# Antibody side chains at the surface of a Streptomyces bacteriocin

The target is a lactococcin 972 family bacteriocin from Streptomyces, possibly just one domain of it.

Target sequence: MVAINIDGSSPVRPLTVKDVGGGTWSYGTTLSGTTKTCYSNYIHQSKEHSATAKMADYSKKVTEVAGVWANAKVGASPGSTCYTYWATY

Starting antibody Fv, with heavy and light chains each numbered sequentially: VH: QVQLQQSDAELVKPGASVKISCKASGYTFIFYSIHWAKQKPEQGLEWIGYIFPLNDKTKYNEKFKGKATLTADKSSSTAYMQLNSLTSEDSAVYFCKRNPDGHWGQGTTLTVSS VL: DIQMTQSPASLSVSVGETVTITCRASENIRNRLAWYQQKQGKSPQLLVYAASKLADGVPSRFSGSGSGTQYSLKINSLQSEDFGSYYCQHDYDLPWTFGGGTRLEIK

Predicted starting complex, target first:
Amino acid sequence: MVAINIDGSSPVRPLTVKDVGGGTWSYGTTLSGTTKTCYSNYIHQSKEHSATAKMADYSKKVTEVAGVWANAKVGASPGSTCYTYWATY
Amino acid sequence: QVQLQQSDAELVKPGASVKISCKASGYTFIFYSIHWAKQKPEQGLEWIGYIFPLNDKTKYNEKFKGKATLTADKSSSTAYMQLNSLTSEDSAVYFCKRNPDGHWGQGTTLTVSS
Amino acid sequence: DIQMTQSPASLSVSVGETVTITCRASENIRNRLAWYQQKQGKSPQLLVYAASKLADGVPSRFSGSGSGTQYSLKINSLQSEDFGSYYCQHDYDLPWTFGGGTRLEIK
């Protein structure tokens, strides 16, 4: 088994996974060169849901139907603070 | 390529239990839920429940609570459905399916006969 | 539970004809509707998802339409390989439910 980022882009350590709101939330940051990536991935098996990643002036919200991963990510300079959110509807 | 390979057909006696397997390949097993369905010729398709292998979360159709138990083995990328206290009403073809897309196993025929 | 009412239950038609199969959901399912084809002895095969999007490899003579509670599958210029059973299924909420099916037979 390979530990991977849920959005499937690159191996990421650590993979942070938390059971919240009845769904599964994976969030955190990665660093590649001079770019810090802020990601928020959320899945709820029975409700419409969303994930949001915000960092610096960048924001991405992804909304998905039940059973589909909502994967949101944004990139900015490494000194920026990553804010991540989830929601169900 | 995504594949779901189910275990072979079963012929069992009333009152027994059976465990049907669904071996997944071609994708990262823990990131997709596996759903199970029952099909009888005259009754169509019924949803049984799902398991999410990442955290072993399950949900069941109320009709199948106590009848079906869903488990997953991450090391072998295999989902299982155990059916208990079998009766002739459990004779059917059972399918596993990966959510959210349309990848189905080939089906497992269960025949419960005295 | 959301009930799916599928019609007709069976249909006898000739190659080359156009067929429409319908599903009514008991509540708004927001286009979370799939259509499956099933040949005897085989697993269901996805034709349409999200009410109107064709699955990969599905011929363009198949089309899905509808919204809210009313959905349709249309097959233009029926081919011999299209005979079999068809099912609608919603994945809007749990439990998932299926329509009763439509058996499409050669006349």
């Amino acid at each position: 088994m390979v530990a991977i980022n849920i959005d499937g882009s690159s191996p990421v350590r650590p993979l942070t996974v938390k059971d919240v709101g009845g769904g599964t939330w994976s969030y955190g940051t990665t660093l590649s060169g001079t770019t810090k990536t802020c990601y928020s991935n959320y899945i709820h098996q029975s409700k419409e849901h969303s994930a949001t990643a915000k960092m610096a002036d960048y924001s991405k919200k992804v909304t998905e139907v039940a059973g589909v991963w909502a994967n949101a990510k944004v990139g900015a300079s490494p000194g920026s603070t990553c804010y991540t959110y989830w929601a169900t509807y | 390529q995504v594949q779901l390979q189910q275990s072979d057909a079963e012929l069992v006696k009333p009152g027994a239990s059976v465990k049907i397997s669904c071996k997944a390949s071609g994708y990262t097993f823990i990131f997709y839920s596996i759903h199970w369905a029952k099909q009888k010729p005259e009754q169509g398709l019924e949803w049984i429940g799902y398991i999410f292998p990442l955290n072993d979360k399950t949900k069941y159709n109320e009709k199948f609570k106590g009848k079906a138990t869903l488990t997953a083995d991450k090391s072998s990328s295999t989902a299982y459905m155990q059916l208990n206290s079998l009766t002739s009403e459990d004779s059917a073809v059972y399918f596993c399916k990966r959510n959210p897309d349309g990848h189905w196993g080939q089906g497992t025929t269960l025949t419960v006969s005295s | 539970d959301i009930q799916m009412t599928q019609s007709p239950a069976s249909l006898s038609v000739s190659v080359g004809e156009t067929v429409t199969i319908t599903c009514r959901a008991s509540e708004n399912i927001r286009n979370r509707l799939a259509w499956y084809q099933q040949k005897q002895g085989k697993s269901p095969q996805l034709l349409v998802y999200a009410a109107s999007k064709l699955a990969d490899g599905v011929p363009s003579r198949f089309s899905g339409s509808g919204s809210g509670t009313q959905y349709s599958l249309k097959i233009n210029s029926l081919q011999s390989e299209d005979f079999g059973s068809y099912y609608c299924q919603h994945d809007y909420d749990l439990p998932w439910t299926f329509g009763g099916g439509t058996r499409l037979e050669i006349k």

Every structure and binding outcome here comes from prediction; none has been measured.

## The heavy-chain loops CDR-H2 and CDR-H1

The first candidate changes heavy Asn55 to Arg in CDR-H2 and is a better predicted binder than the starting design. Asn hydrogen-bonds to the target's Thr24. Arg packs against Thr24 and Val17 and forms a salt bridge with Asp19, all strand residues. Its advantage probably comes from a long side chain that lies along the strands and ends in a positive charge. This candidate becomes the reference, the best design so far, on which further replacements are made.

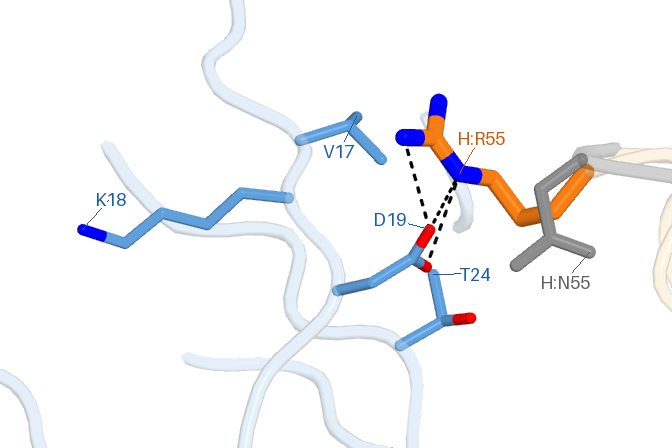
Heavy Asn55 to Arg near Val17, Asp19 and Thr24, with the old side chain gray, the new one orange and target residues blue. Only one of the repeated predictions is pictured each time, with dashes for its possible hydrogen bonds; the text counts only contacts that most of the models share.

Next door, heavy Leu54 to Val gives a far poorer predicted binder. Leu rests against the target's Trp69, while the Val candidate cannot be placed on the target with confidence. Val is also hydrophobic, but it is shorter and branches nearer the backbone, so it may fail to reach the ring. Leu stays.

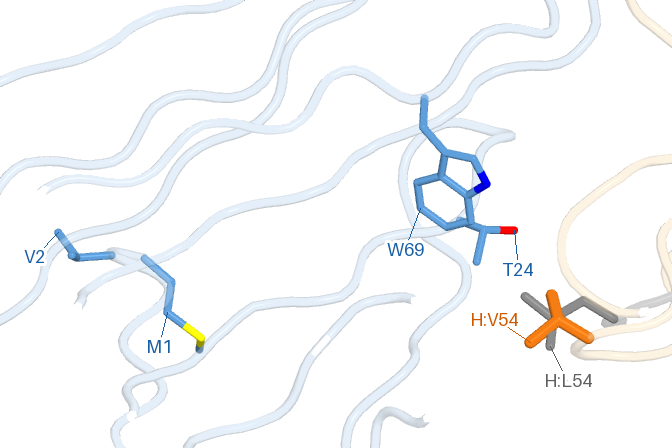
Heavy Leu54 to Val, with the target's Thr24 and Trp69.

With heavy Ser33 to Gln, in CDR-H1, the candidate is a much poorer predicted binder and is dropped. Ser hydrogen-bonds to the target's Gln45; with Gln, no reliable complex emerges. Both side chains can form hydrogen bonds, which suggests that the longer one lacks room.

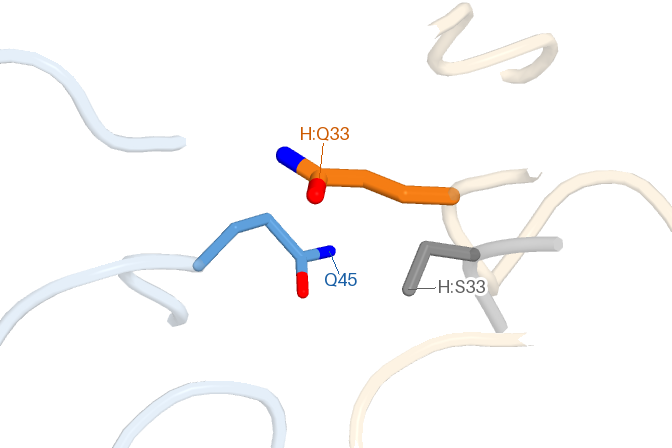
Heavy Ser33 to Gln beside the target's Gln45.

Changing heavy Phe31 to Trp leaves predicted binding about the same. Both residues hydrogen-bond to the target's Trp69 through the backbone. The larger ring adds packing on Trp69, as does neighboring heavy Tyr32, but the extra contact brings no clear benefit. The reference keeps Phe.

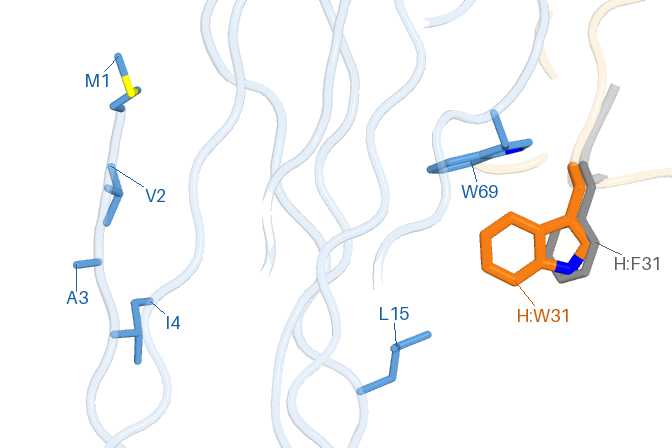
Heavy Phe31 to Trp, with the target's Val2, Ile4 and Trp69.

## The light-chain loops, CDR-H3 and CDR-H2

Light Asp91 to Glu, in CDR-L3, makes a comparable predicted binder and is not kept. Asp has no steady target contact, and Glu, with the same charge and one more carbon, only grazes the target's Ser46. Elsewhere, light Arg32 gains a salt bridge with the target's Glu48, and heavy Phe52 shifts its packing from Thr24 to Gln45, with little net effect.

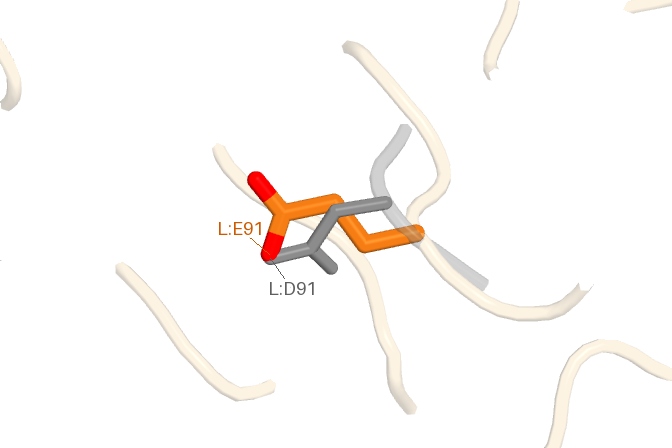
Light Asp91 to Glu, with no target residue near enough to draw.

Back in CDR-H2, heavy Arg55 to Tyr produces a far poorer predicted binder. Arg contacts the target's Val17, Thr24 and Asp19, whereas Tyr leaves the binding position uncertain. Tyr cannot form the salt bridge, but the starting Asn manages without one, so the bulky, rigid ring probably fits badly as well. Arg remains.

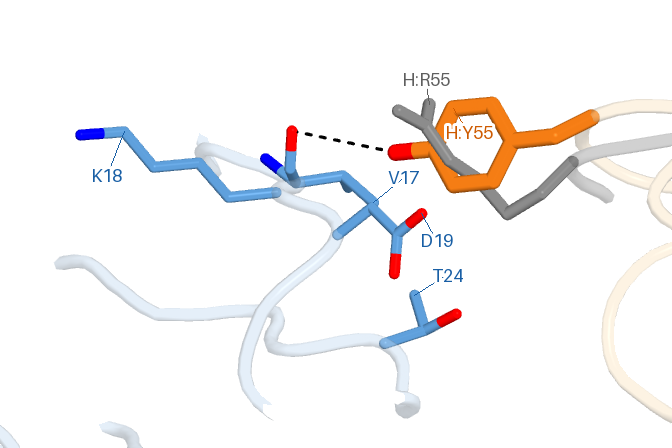
Heavy Arg55 to Tyr, with the target's Val17, Asp19 and Thr24.

The next candidate combines heavy Asp101 to Tyr, light Asn31 to Thr and light Ala50 to Arg, and it is a better predicted binder. None of the old residues touches the target steadily, nor does the new Thr31. Tyr101, in CDR-H3, brushes the target's Val65, and Arg50, in CDR-L2, forms a salt bridge with its Glu48. Light Arg32 also pairs with Glu48, and heavy Tyr32 gains packing on Trp69.

Adding positive charge near an acidic residue is a plausible source of the gain, though no replacement is tested alone. All three enter the reference.

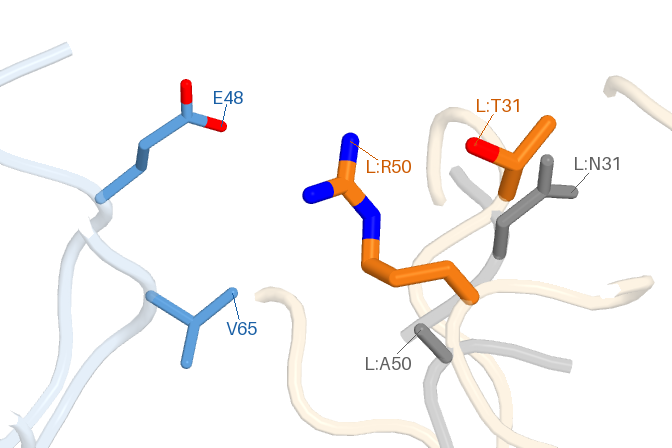
Light Ala50 to Arg and light Asn31 to Thr, with the target's Glu48 and Val65.

Heavy Lys57 to His, in CDR-H2, also yields a better predicted binder. Lys hydrogen-bonds to the backbone of the target's Gly22. His instead hydrogen-bonds to Asp19 and packs against it, joining heavy Arg55 at that residue. A compact ring that donates a hydrogen bond seems to suit this spot better than a long, flexible amine. His is carried forward.

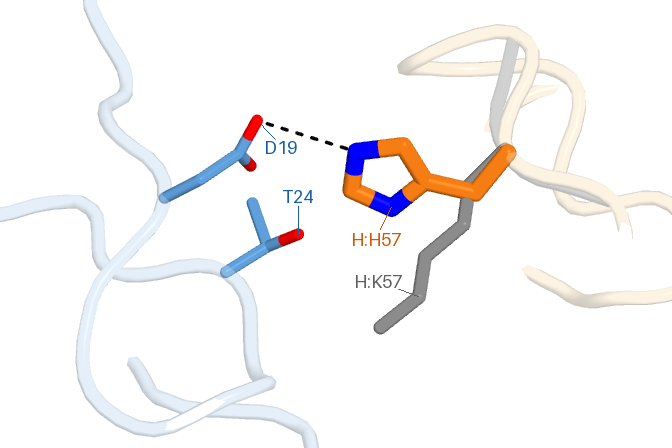
Heavy Lys57 to His near the target's Asp19 and Thr24, with the old binder laid onto the new pose.

Pairing heavy Phe52 to Ser with heavy Arg55 to His makes a much poorer predicted binder, and neither is kept. In the reference, Phe packs on the target's Thr24 and Ile43, and Arg spans Val17, Thr24 and Asp19. The candidate has no dependable pose. Ser gives up a broad hydrophobic surface, while His is shorter than Arg and usually uncharged; either change, or both, could be responsible.

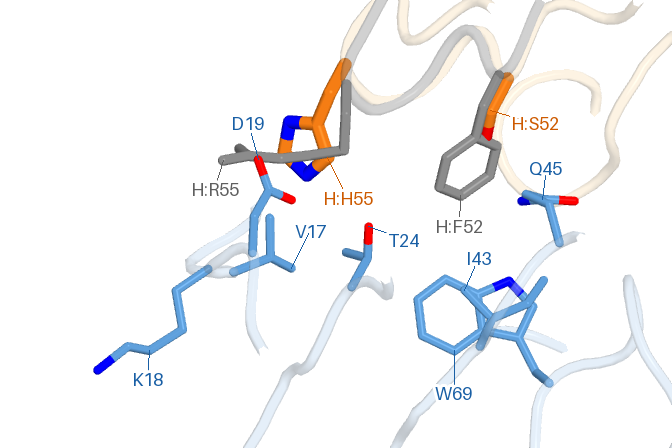
Heavy Phe52 to Ser and heavy Arg55 to His, laid onto the earlier design's pose, with the target's Val17, Asp19, Thr24 and Ile43.

## CDR-H1 and its light-chain counterparts

A candidate carrying heavy Tyr32 to Ser and light Asp91 to Ile is a better predicted binder. Tyr packs on the target's Trp69, and Ser has no steady contact. Ile lightly touches the target's Ser46 and Ala66, where Asp makes no lasting contact. Heavy Pro100 moves from Val68 to Ala66 and Gly67, heavy Phe52 gains packing on Gln45, and light Leu94 leaves Ser46.

Removing a ring and a charge may let the loops settle more closely, but the contacts do not show which replacement matters. Both join the reference.

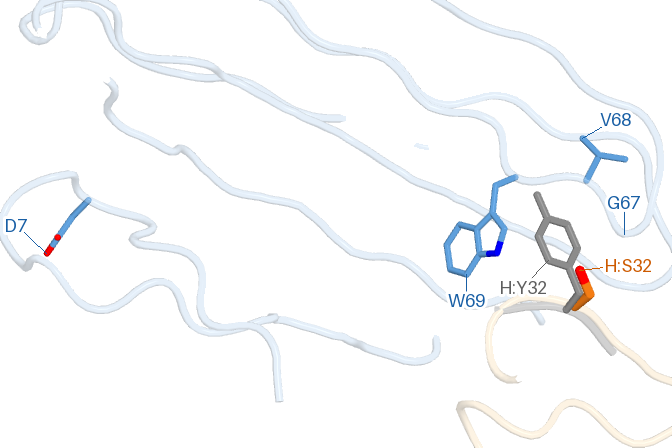
Heavy Tyr32 to Ser, with the target's Gly67, Val68 and Trp69.

Light Leu33 to Val, in CDR-L1, gives neither a better nor a poorer predicted binder. Neither side chain holds a contact with the target, which may be why trimming it is tolerated. Heavy Phe31 picks up packing on the target's Val2, and light Leu94 returns to Ser46, without clear benefit. The reference is unchanged.

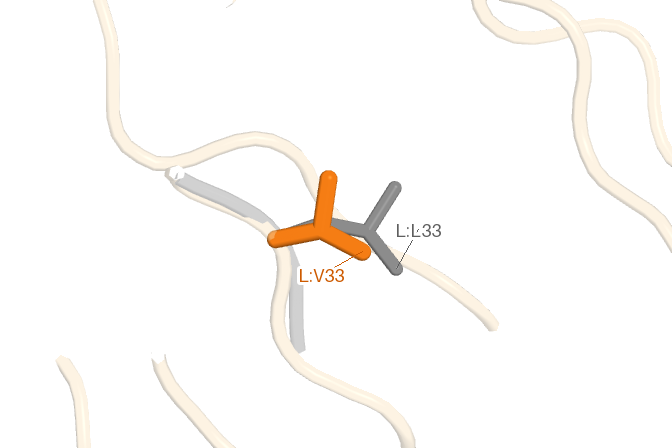
Light Leu33 to Val, with no target residue close enough to show.

Together, heavy Phe31 to Leu, heavy Ser33 to Tyr and light Ile91 to Asn give a far poorer predicted binder. Leu keeps the backbone hydrogen bond to the target's Trp69 and adds packing on Ile4 and Trp69. Asn skims Ser46 and Ala66 just as Ile does. Tyr trades Ser's hydrogen bond to Gln45 for packing on Ile43 and Gln45, and heavy Phe52 loses its contact with Gln45.

Given the earlier result with Gln, crowding at heavy position 33 is a reasonable suspect, although this candidate does not isolate it. All three replacements are discarded.

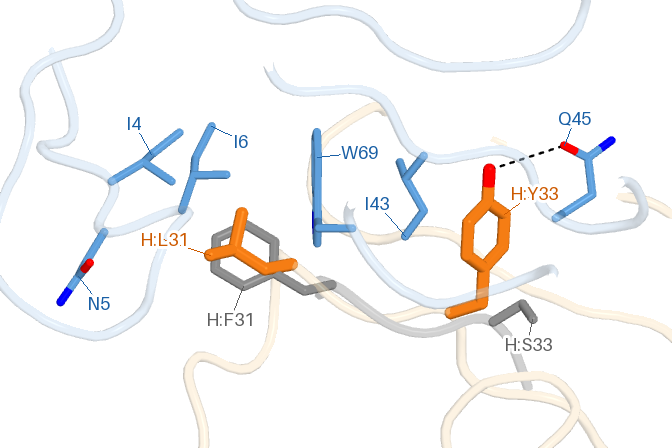
Heavy Phe31 to Leu and heavy Ser33 to Tyr, with the target's Ile4, Ile43, Gln45 and Trp69.

## CDR-H3 and CDR-H2

In CDR-H3, heavy Asn99 to Asp with heavy Tyr101 to Arg makes a poorer predicted binder. Old and new residues meet the same target partners, with faint contact to Gly67 at position 99 and packing on Val65 at 101. Light Trp96 gains packing on Gln45. These contacts do not explain the decline, though two new charges may be costly beside uncharged loop residues. The reference stands.

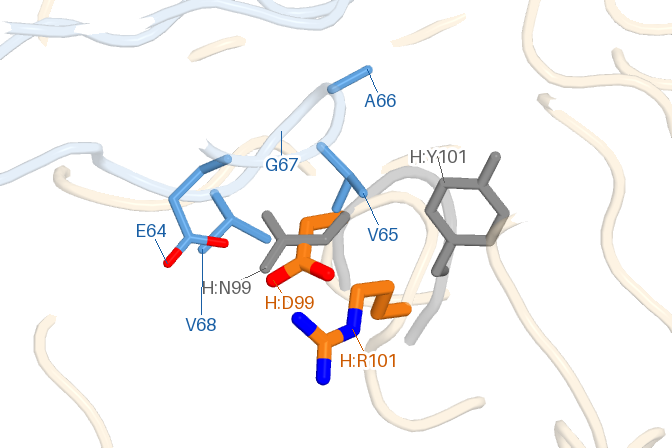
Heavy Asn99 to Asp and heavy Tyr101 to Arg, with the target's Val65, Ala66 and Gly67.

Predicted binding is essentially unchanged by heavy Asp56 to Gly. Although it lies among the contacting residues of CDR-H2, neither version engages the target steadily, so this side chain appears to contribute little. Asp is retained.

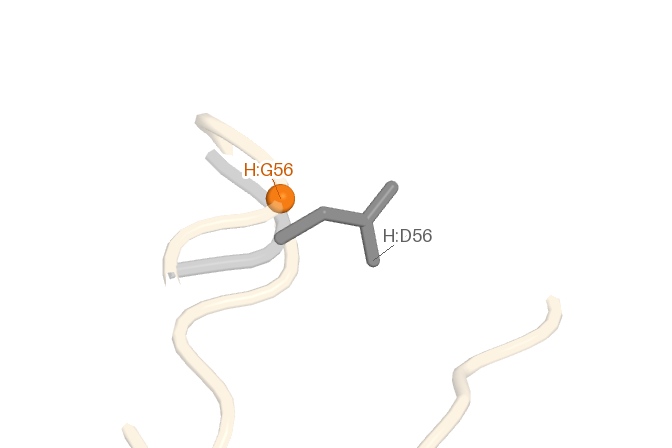
Heavy Asp56 to Gly, with no target residue within drawing range.

Combining heavy His57 to Met with heavy Tyr101 to Phe results in a poorer predicted binder. Met loses the hydrogen bond that His makes to the target's Asp19 and only brushes Gln45. Phe packs on Val65 as Tyr does. The lost bond is the likelier cause, but a role for the Tyr hydroxyl cannot be excluded. Neither replacement is kept.

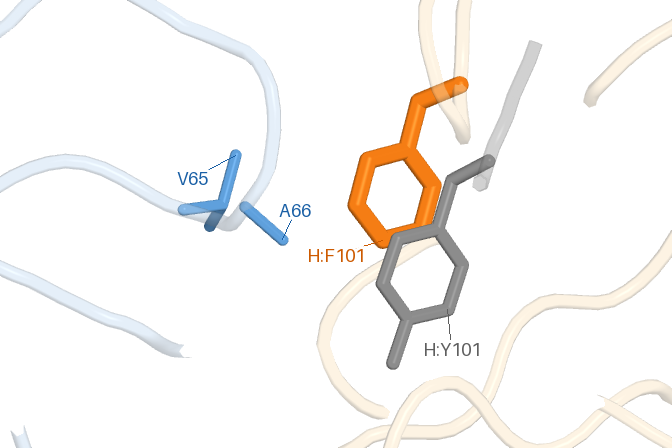
Heavy Tyr101 to Phe beside the target's Val65 and Ala66.

## The whole interface

The best design overall carries heavy Tyr32 to Ser, Asn55 to Arg, Lys57 to His and Asp101 to Tyr, plus light Asn31 to Thr, Ala50 to Arg and Asp91 to Ile. It is a far better predicted binder than the starting design, and its interface is modelled with confidence.

Final sequence: VH: QVQLQQSDAELVKPGASVKISCKASGYTFIFSSIHWAKQKPEQGLEWIGYIFPLRDHTKYNEKFKGKATLTADKSSSTAYMQLNSLTSEDSAVYFCKRNPYGHWGQGTTLTVSS VL: DIQMTQSPASLSVSVGETVTITCRASENIRTRLAWYQQKQGKSPQLLVYRASKLADGVPSRFSGSGSGTQYSLKINSLQSEDFGSYYCQHIYDLPWTFGGGTRLEIK

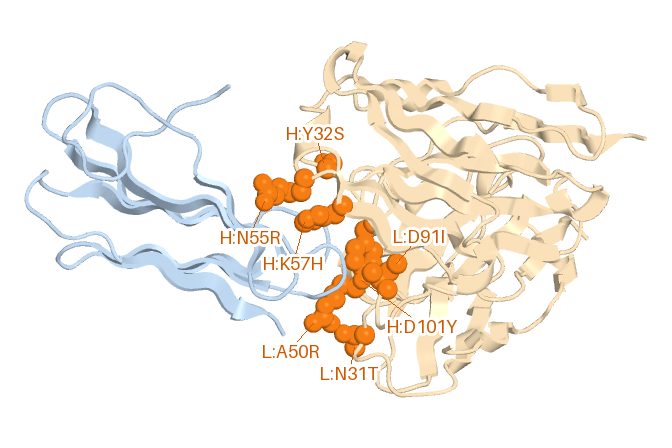
The final complex, with the target pale blue, the binder pale orange and side chains that differ from the start as orange spheres.

The predictions favor complementary partners for two acidic target residues. Asp19 takes a long, positive side chain at heavy 55 and a hydrogen-bonding His at heavy 57. Glu48 pairs with light Arg32 and Arg50, and Arg32 also hydrogen-bonds to the backbone of the target's Tyr89.

Much of the remaining interface is packing. Heavy Leu54 meets the target's Trp69, which also hydrogen-bonds to the backbone of heavy Phe31. Heavy Tyr50 and Phe52 cover Gln45, with Phe52 also on Ile43, while the small, polar heavy Ser33 hydrogen-bonds to Gln45. Heavy Pro100 and Tyr101 lie along the target's Val65 to Gly67, and light Trp96 rests on Ser46.

The predictions argue against enlarging heavy 33, shortening heavy 54 or placing a ring at heavy 55. More tentatively, since these changes come in pairs, they discourage losing the ring at heavy 52, losing the hydrogen bond at heavy 57 or adding charges at heavy 99 and 101.